# Reading an Interface: A Helical Minibinder on an EVE Domain Protein

The target is an EVE domain-containing protein from Bacillales; EVE domains are generally thought to recognise modified bases in nucleic acids. Its sequence, which may be one domain of a longer protein, is:

Target: MEKLICFSASSFGKAYANFMRAVAKPSRINEQHQKEWDFIGSELYSVWAMKYSKKNNLLWNKINIGDMALFYGDRKFIGYGRIKFTVQNERIAKEYFHDPIYSLIIGLEPVVLVESNREKMWQLFRYAAGARVQGMMIPNLQKQQRILSNYETIFDFLKYILDLDEMPDHEAL

The binder is a 74-residue helical minibinder, and this is the design we begin with:

Starting binder: MEEIIDRLDYLGHMAMWTRFLAEDLKEGKPPDDNFEDEEIKKAFKSLSKEELKEIIEILEEAEEDAEIMIEALQ

Predicted complex (target, then binder):
Amino acid sequence: MEKLICFSASSFGKAYANFMRAVAKPSRINEQHQKEWDFIGSELYSVWAMKYSKKNNLLWNKINIGDMALFYGDRKFIGYGRIKFTVQNERIAKEYFHDPIYSLIIGLEPVVLVESNREKMWQLFRYAAGARVQGMMIPNLQKQQRILSNYETIFDFLKYILDLDEMPDHEAL
Amino acid sequence: MEEIIDRLDYLGHMAMWTRFLAEDLKEGKPPDDNFEDEEIKKAFKSLSKEELKEIIEILEEAEEDAEIMIEALQ
């Protein structure tokens, strides 16, 4: 079962700058950074990452291929994309985040940038006005089930909460 | 009941990330770039290692209690 995963990328630190450099500008992963059996390939990816620590590694290992990422910053949603791979790789970390400690790599299909308020999701999840996405947040099973009881897919849910049907559509392929 | 579970889930999530902040500061490490709450970061940076240790224990307990309550209410 695919799930929604939220990531914070606020403008008050390095996270938004990393988001704009590595996520908002999809790129090909340098072949020199790939291990022999890593089949990342030559496709374009948005690249996100978590700082290596024992605790972040536990969270990172909860990510499944096919999960939908929703990026949040400064009280609004700023992008979304499907997760295609995860790999621990210091060379990718160094290239995209300028520090090998960001080695818990999350590769996504090119992220679609948005600028959408959080109110529809806050209402569905019953979050208080002061709530926010902090770090990596996986809404619990009940919230995931609530999404899928009302929407066929997580993407259909994102279409609702991000008002995607009200945006110019130049053809989704 | 759904509202209670939703609020407990959020509480557990925030307790976990706040514990990560306290643990990093206790070890002399900078906060995670993904921790957004500037007021909490500022407040926690002024704490002693002993105070941070106590906060970590409180937050660990809060995380476990939230998980247990959610499981029991399902």

The site on the target is rich in positive charge. Lys14, Lys51, Lys55, Arg126, Arg132, Lys143 and Arg146 all lie in or around it. Between them sit greasier patches, such as Leu59, Phe125, Tyr127, Met136 and Met137, and a loop running through Gln134 and Gly135 that exposes backbone. The binder meets this surface mainly with its first helix and the loop that follows.

Everything below, structures and outcomes alike, is computed by a structure prediction model rather than measured, and real binding may differ. Each candidate is compared with the current lead, at first the starting design, and its substitutions are carried forward only if it is predicted to do better.

## The loop after the first helix

Where does the F35H candidate stand relative to the current lead in binding the target? Level with it, by prediction, so Phe35 stays. In the lead, the binder's Phe35 sits in the loop and packs against the target's Gln134. His35 hardly meets that residue. Nearby, however, the binder's Pro31 gains a backbone hydrogen bond to target Lys51, Asp33 packs on Ala15 and Asn34 on Ser8. These small gains may offset the lost packing.

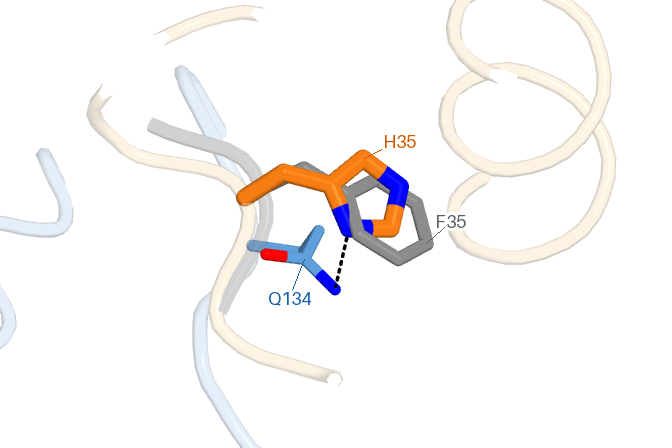
F35H beside the target's Gln134, with the old side chain in gray, the new one in orange and the target in blue. Only one of the repeated predictions is pictured each time, with dashes for its possible hydrogen bonds; only those that persist from model to model count as bonds in the text.

What happens to binding in the D33T candidate? It is predicted to stay about where it is, and the lead is unchanged. The binder's Asp33 packs on target Lys14 and its side chain hydrogen-bonds to Tyr102. Threonine is smaller and has no charge to offer the lysine, so a loss would have been easy to believe. The model gives no reliable placement for this candidate, and the contacts do not explain the tie.

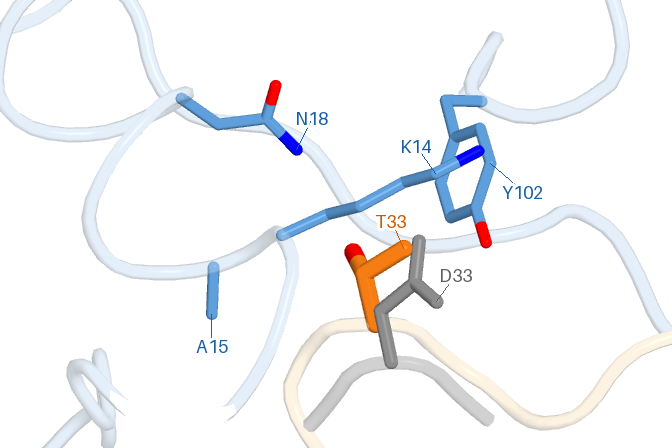
D33T in the binder's loop, with target residues Lys14, Ala15, Asn18 and Tyr102.

## Along the first helix

Does D6Y/N34Q cost us anything in binding to the target? Yes, a loss is predicted. Asp6, near the start of the binder's first helix, forms salt bridges with target Arg126 and Arg146, packs on Phe125, Arg126 and Lys143, and makes a backbone hydrogen bond to Lys143. Asn34, in the loop, uses its backbone to reach Ser8 and Gly135. Tyrosine brings no negative charge to a strongly positive pocket, which probably hurts. Still, the two substitutions came together, so their shares cannot be separated.

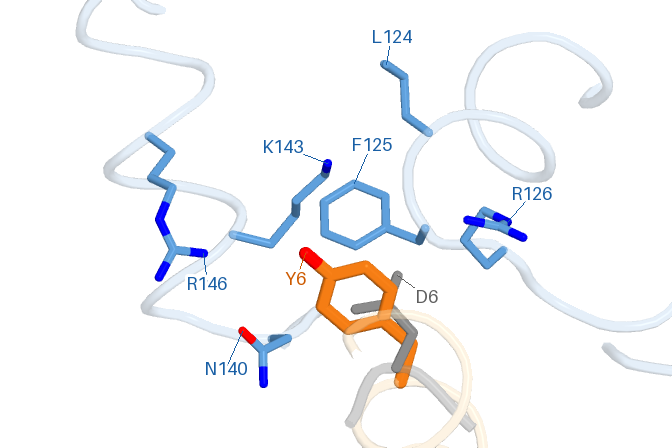
D6Y among target residues Leu124, Phe125, Arg126, Asn140, Lys143 and Arg146.

Does the E3N/F20Y candidate bind the target less or more avidly than the current lead? Less avidly, according to the model. Glu3 packs on target Arg126, while Phe20, much further along the same helix, packs on Lys55 and Leu59. Asparagine gives up a negative charge beside an arginine, and tyrosine adds a polar hydroxyl to a greasy ring. Either could plausibly do harm, and this pair does not say which did.

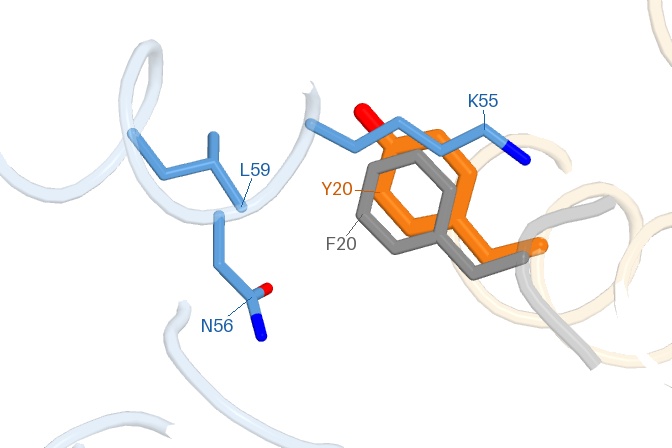
F20Y with target residues Lys55, Asn56 and Leu59.

Is this a worse binder after D24Q than the current lead? Yes, it is predicted to bind worse. The binder's Asp24, near the end of the first helix, forms a salt bridge with target Lys55. Glutamine is polar but neutral, so it cannot keep that bridge, and the missing charge is the likely reason for the drop.

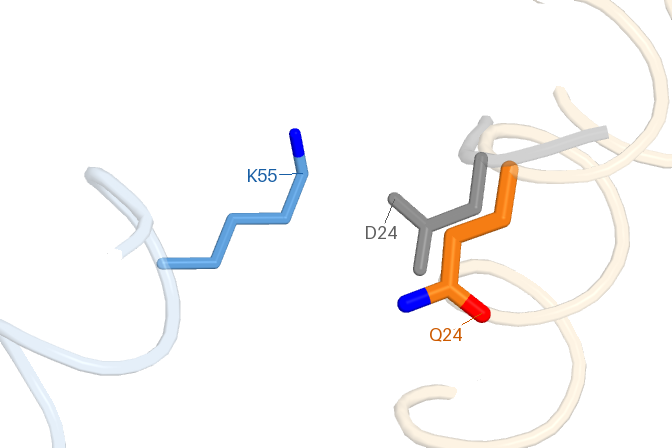
D24Q facing the target's Lys55.

Where does the D9L/E23D candidate stand relative to the current lead? Behind it, the model predicts. Asp9 does several jobs on the binder's helix: its side chain hydrogen-bonds to the backbone of target Asn140, it packs on that residue, and it forms a salt bridge with Lys143. Glu23 pairs with Lys55. Leucine can supply neither the hydrogen bond nor the charge, whereas Asp23 keeps its charge on a shorter side chain. The first change looks the more disruptive, but the pair leaves that unproven.

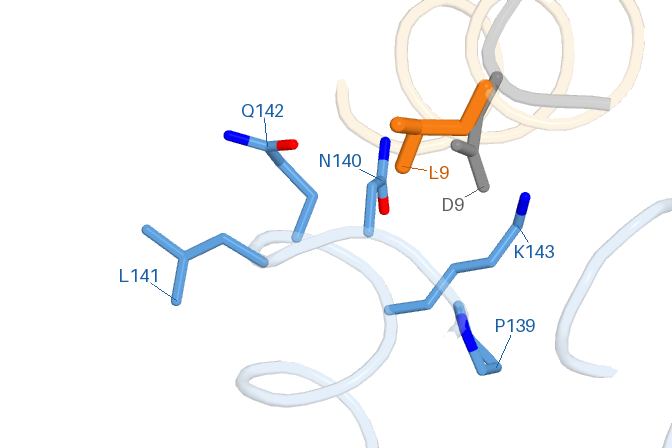
D9L, laid onto the earlier design's pose, with target residues Pro139, Asn140, Leu141, Gln142 and Lys143.

What happens to binding in the H13N candidate? It is expected to go down. In the middle of the helix, the side chain of the binder's His13 hydrogen-bonds to the backbone of target Gln134, and the residue also packs on Met137. Asparagine is still polar but smaller and lacks the ring, so it may fill the space beside the methionine less well.

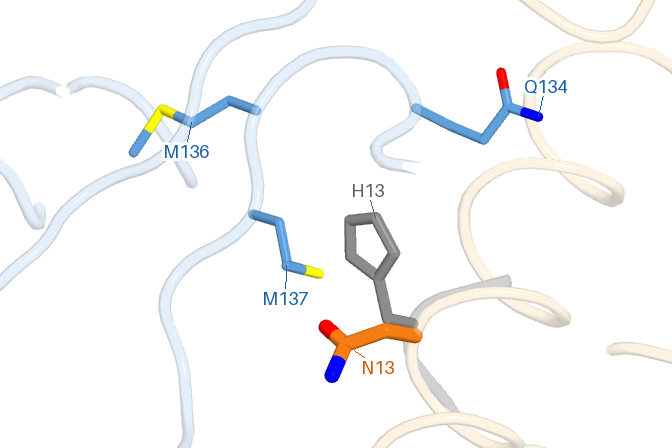
H13N with target residues Gln134, Met136 and Met137.

Does E2Y/H13I cost us anything in binding? Yes, some binding is predicted to be lost. Glu2, close to the binder's N-terminus, only grazes target Arg126 and Arg146 in the lead, while His13 has the contacts just described. Isoleucine is greasy enough for Met137 but has no side-chain group to hydrogen-bond with Gln134's backbone. That fits the result, although E2Y may contribute too.

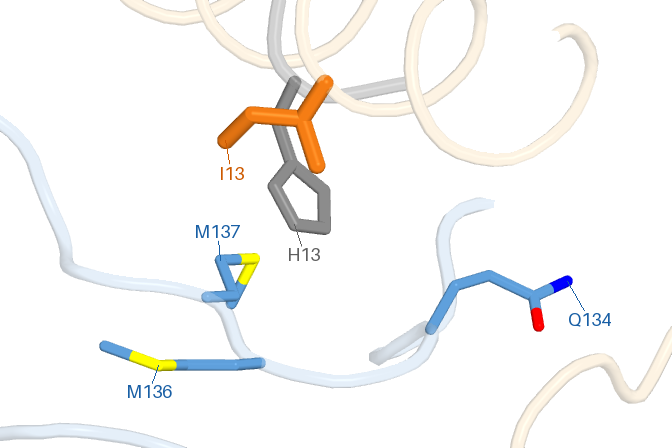
H13I with target residues Gln134, Met136 and Met137.

## Loop, helix face and lysine edge

Does the D32F candidate bind less or more avidly than the current lead? Less avidly, by prediction. Asp32 sits in the binder's loop, where its side chain hydrogen-bonds to target Asn56. Phenylalanine is large and greasy and cannot make that bond, which probably accounts for the loss.

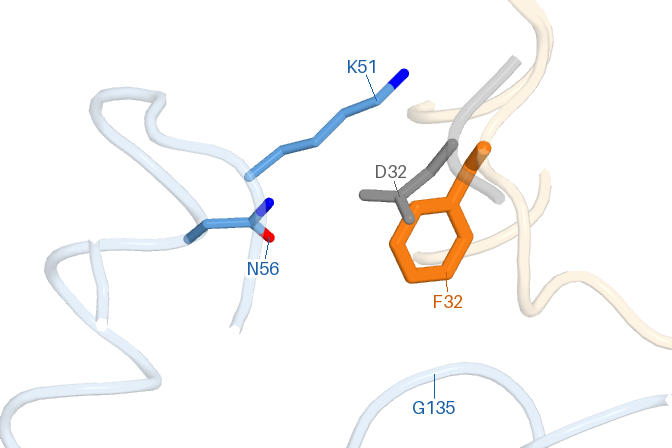
D32F near target residues Lys51, Asn56 and Gly135.

Is the binder worse after Y10F? Yes, the model expects weaker binding. Tyr10, on the first helix, packs on target Tyr127 and Ala131, and its side chain hydrogen-bonds to the backbone of Arg132. Phenylalanine keeps the aromatic ring and loses only the hydroxyl. This makes it an instructive swap: the ring alone seems not to be enough, and the hydrogen bond appears to matter.

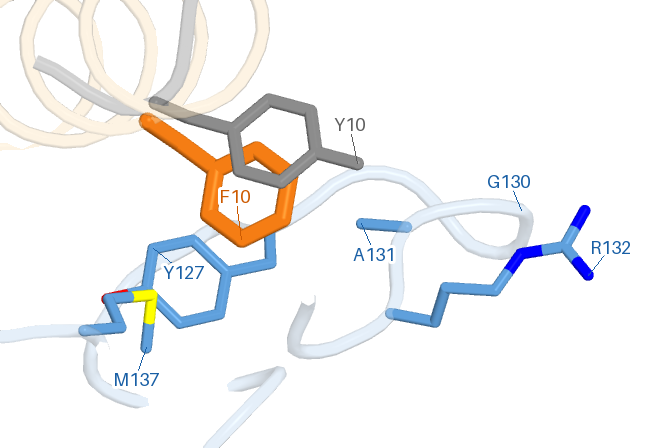
Y10F with target residues Tyr127, Gly130, Ala131, Arg132 and Met137.

Where does the F20E candidate stand relative to the current lead? Behind it, in the model's estimate. The binder's Phe20 packs on target Lys55 and Leu59. Glutamate might have been welcome beside the lysine, but its charge is a poor match for the leucine, and it gives up the aromatic surface. Here position 20 changes alone, so the predicted loss belongs to it.

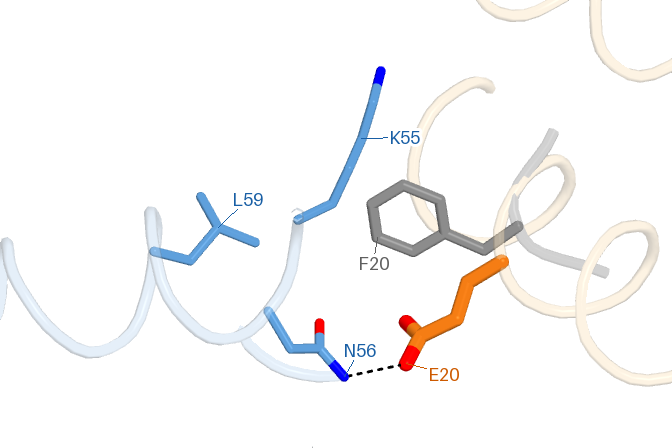
F20E with target residues Lys55, Asn56 and Leu59.

What happens to binding in the M16F candidate? It is predicted to fall. Met16 packs on the target's Leu59 from the same helix. Phenylalanine is just as greasy, so polarity is not the issue. Its bulkier, stiffer ring may simply fit less well than methionine's flexible chain.

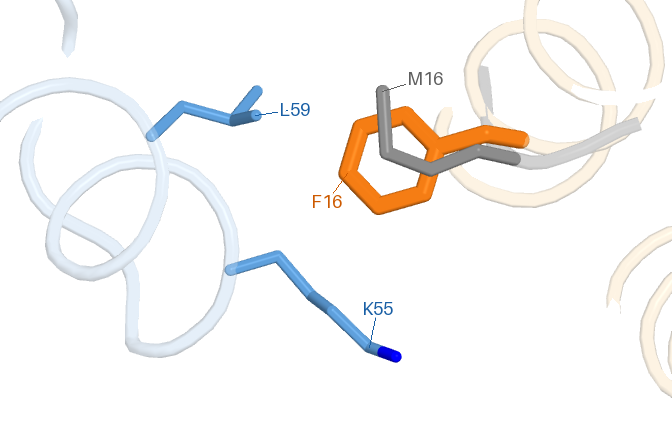
M16F with target residues Lys55 and Leu59.

Does D9M cost us anything? Yes, the prediction is again a loss. The binder's Asp9 is now replaced on its own, giving up its side-chain hydrogen bond to Asn140's backbone and its salt bridge with target Lys143. Methionine is uncharged and offers no replacement for either, so the need for an acid is the likeliest reading.

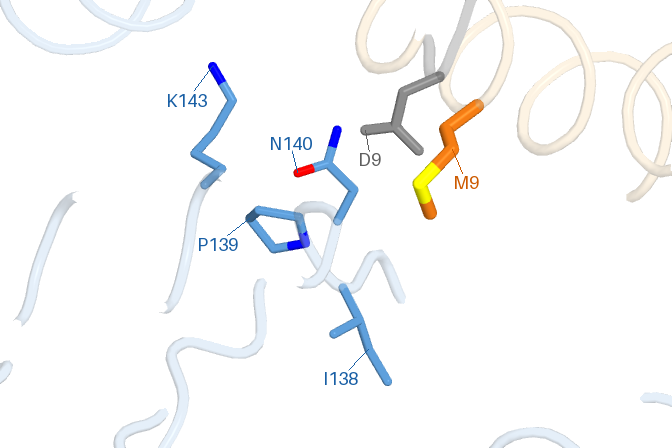
D9M with target residues Ile138, Pro139, Asn140 and Lys143.

Does the E23K candidate bind less or more avidly than the current lead? Less avidly, the model suggests. Glu23, towards the end of the binder's helix, forms a salt bridge with target Lys55. Lysine reverses the charge, so attraction probably gives way to repulsion.

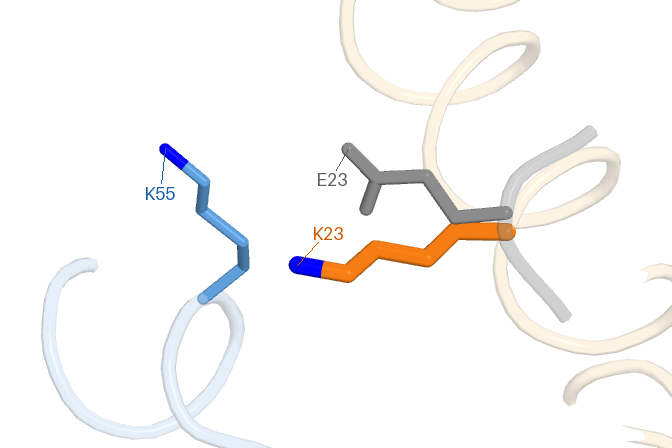
E23K facing the target's Lys55.

## The loop again, and the helix ends

Is this a worse binder after F35R? No, it is predicted to bind better, and F35R joins the current lead. Phe35's packing on target Gln134 gives way to a backbone hydrogen bond from Arg35 to Ser10. Elsewhere, the binder's Glu2 gains a salt bridge with target Arg146, Glu36 a backbone hydrogen bond to Arg132, and Asp37 packing on Gln134. Against that, Glu23 loses its salt bridge with Lys55, and Asp37 loses its own with Arg132. The new side chain has no listed contact of its own, so any benefit may come through small shifts in the binder.

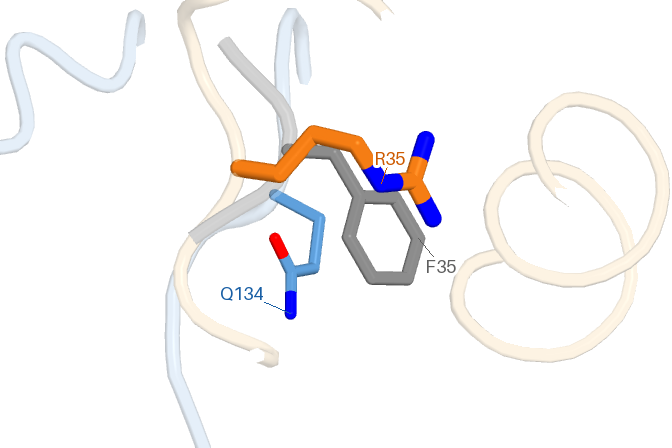
F35R beside the target's Gln134.

Where does the M14I/P30A candidate stand relative to the current lead? Ahead, by prediction, and both substitutions are carried forward. On the helix, Ile14 packs on target Gln134 just as Met14 did. In the loop, Pro30 had no steady contact, while Ala30 makes a backbone hydrogen bond to Lys51. The binder's Pro31 gains one to the same lysine, and His13 now packs on Gln134 as well. Alanine restricts the backbone less than proline, which may help the loop settle, but the pair shares the credit.

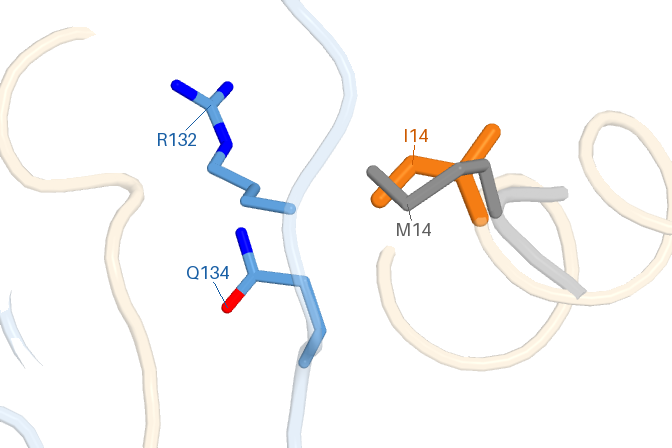
M14I with target residues Arg132 and Gln134.

What happens to binding in the D24N candidate? It is predicted to drop sharply, so Asp24 stays. Asparagine is almost the same size as aspartate but neutral, and so cannot keep the salt bridge with target Lys55. With size nearly constant, the missing charge is the natural suspect, in line with D24Q.

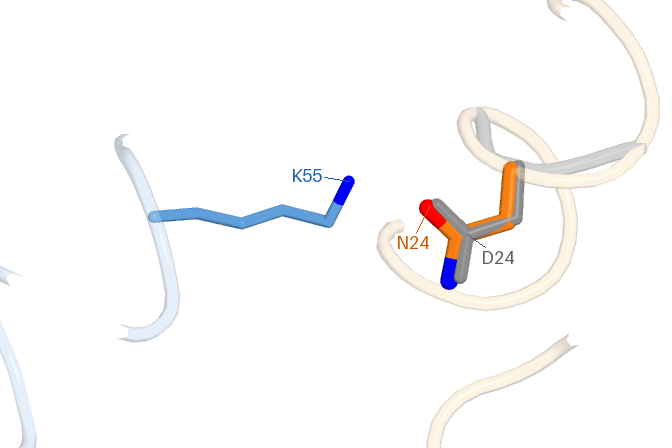
D24N, laid onto the earlier design's pose, facing the target's Lys55.

Does M1N cost us anything in binding? No, a gain is predicted, and the substitution is kept. Neither Met1 nor Asn1, at the binder's very start, has a steady contact with the target. The one change noted is next door, where the binder's Glu2 now packs on target Arg146. That is a thin basis for an explanation, and the contacts leave the gain largely unaccounted for.

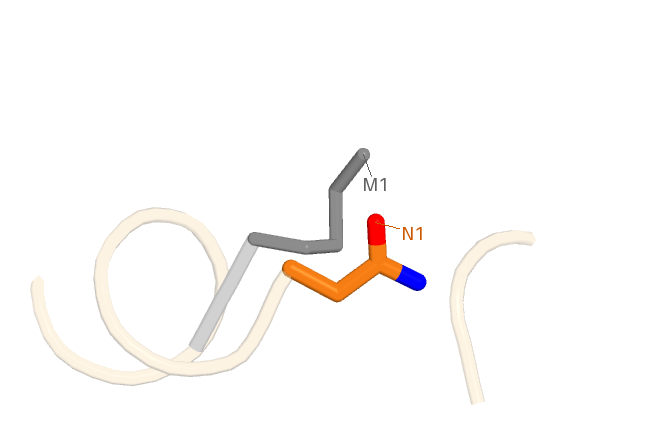
M1N at the start of the binder, where no target residue is close enough to be drawn.

## The assembled interface

The last lead is also the best design overall. It carries F35R, M14I/P30A and M1N, and is predicted to bind far better than the starting design.

Final binder: NEEIIDRLDYLGHIAMWTRFLAEDLKEGKAPDDNREDEEIKKAFKSLSKEELKEIIEILEEAEEDAEIMIEALQ

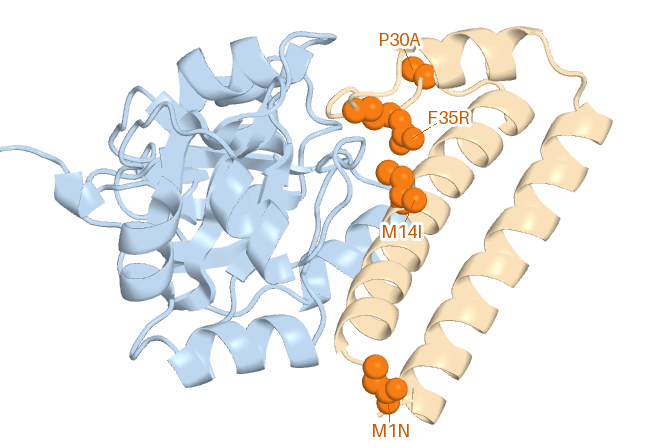
The whole final complex, with the target in pale blue, the binder in pale orange and the side chains that differ from the start as orange spheres.

## What this target wants from a binder

The predictions favor a first helix that sets acids against the target's basic residues. Asp9, opposite Lys143 and Asn140, and Asp24, opposite Lys55, are the best supported: every neutral replacement tried there is predicted to do worse, though D9L came with a partner. Glu23 also faces Lys55, and a lysine there is disfavored; the shorter aspartate was tried only in a pair. Asp6 probably belongs to this group, given its two arginine partners, but it was never tested alone.

Between the acids, the helix needs side chains of particular kinds. Position 10 favors tyrosine, with both ring and hydroxyl. Position 13 favors histidine, which combines a hydrogen bond with packing. Position 16 favors flexible methionine over phenylalanine against Leu59, and position 20 favors a greasy aromatic over an acid. Position 14 accepts isoleucine, at least alongside P30A.

The loop is more varied. Position 32 favors a side chain that can hydrogen-bond to Asn56, and a bulky greasy one is best avoided. Position 33 tolerates threonine. Position 35 does about as well with histidine as with phenylalanine, and better with arginine. Alanine at position 30 is promising, though its own share is unknown.

Above all, the predictions advise against removing or reversing negative charge beside the target's lysines, and against trading a side chain that both packs and hydrogen-bonds for one that can do only half the work.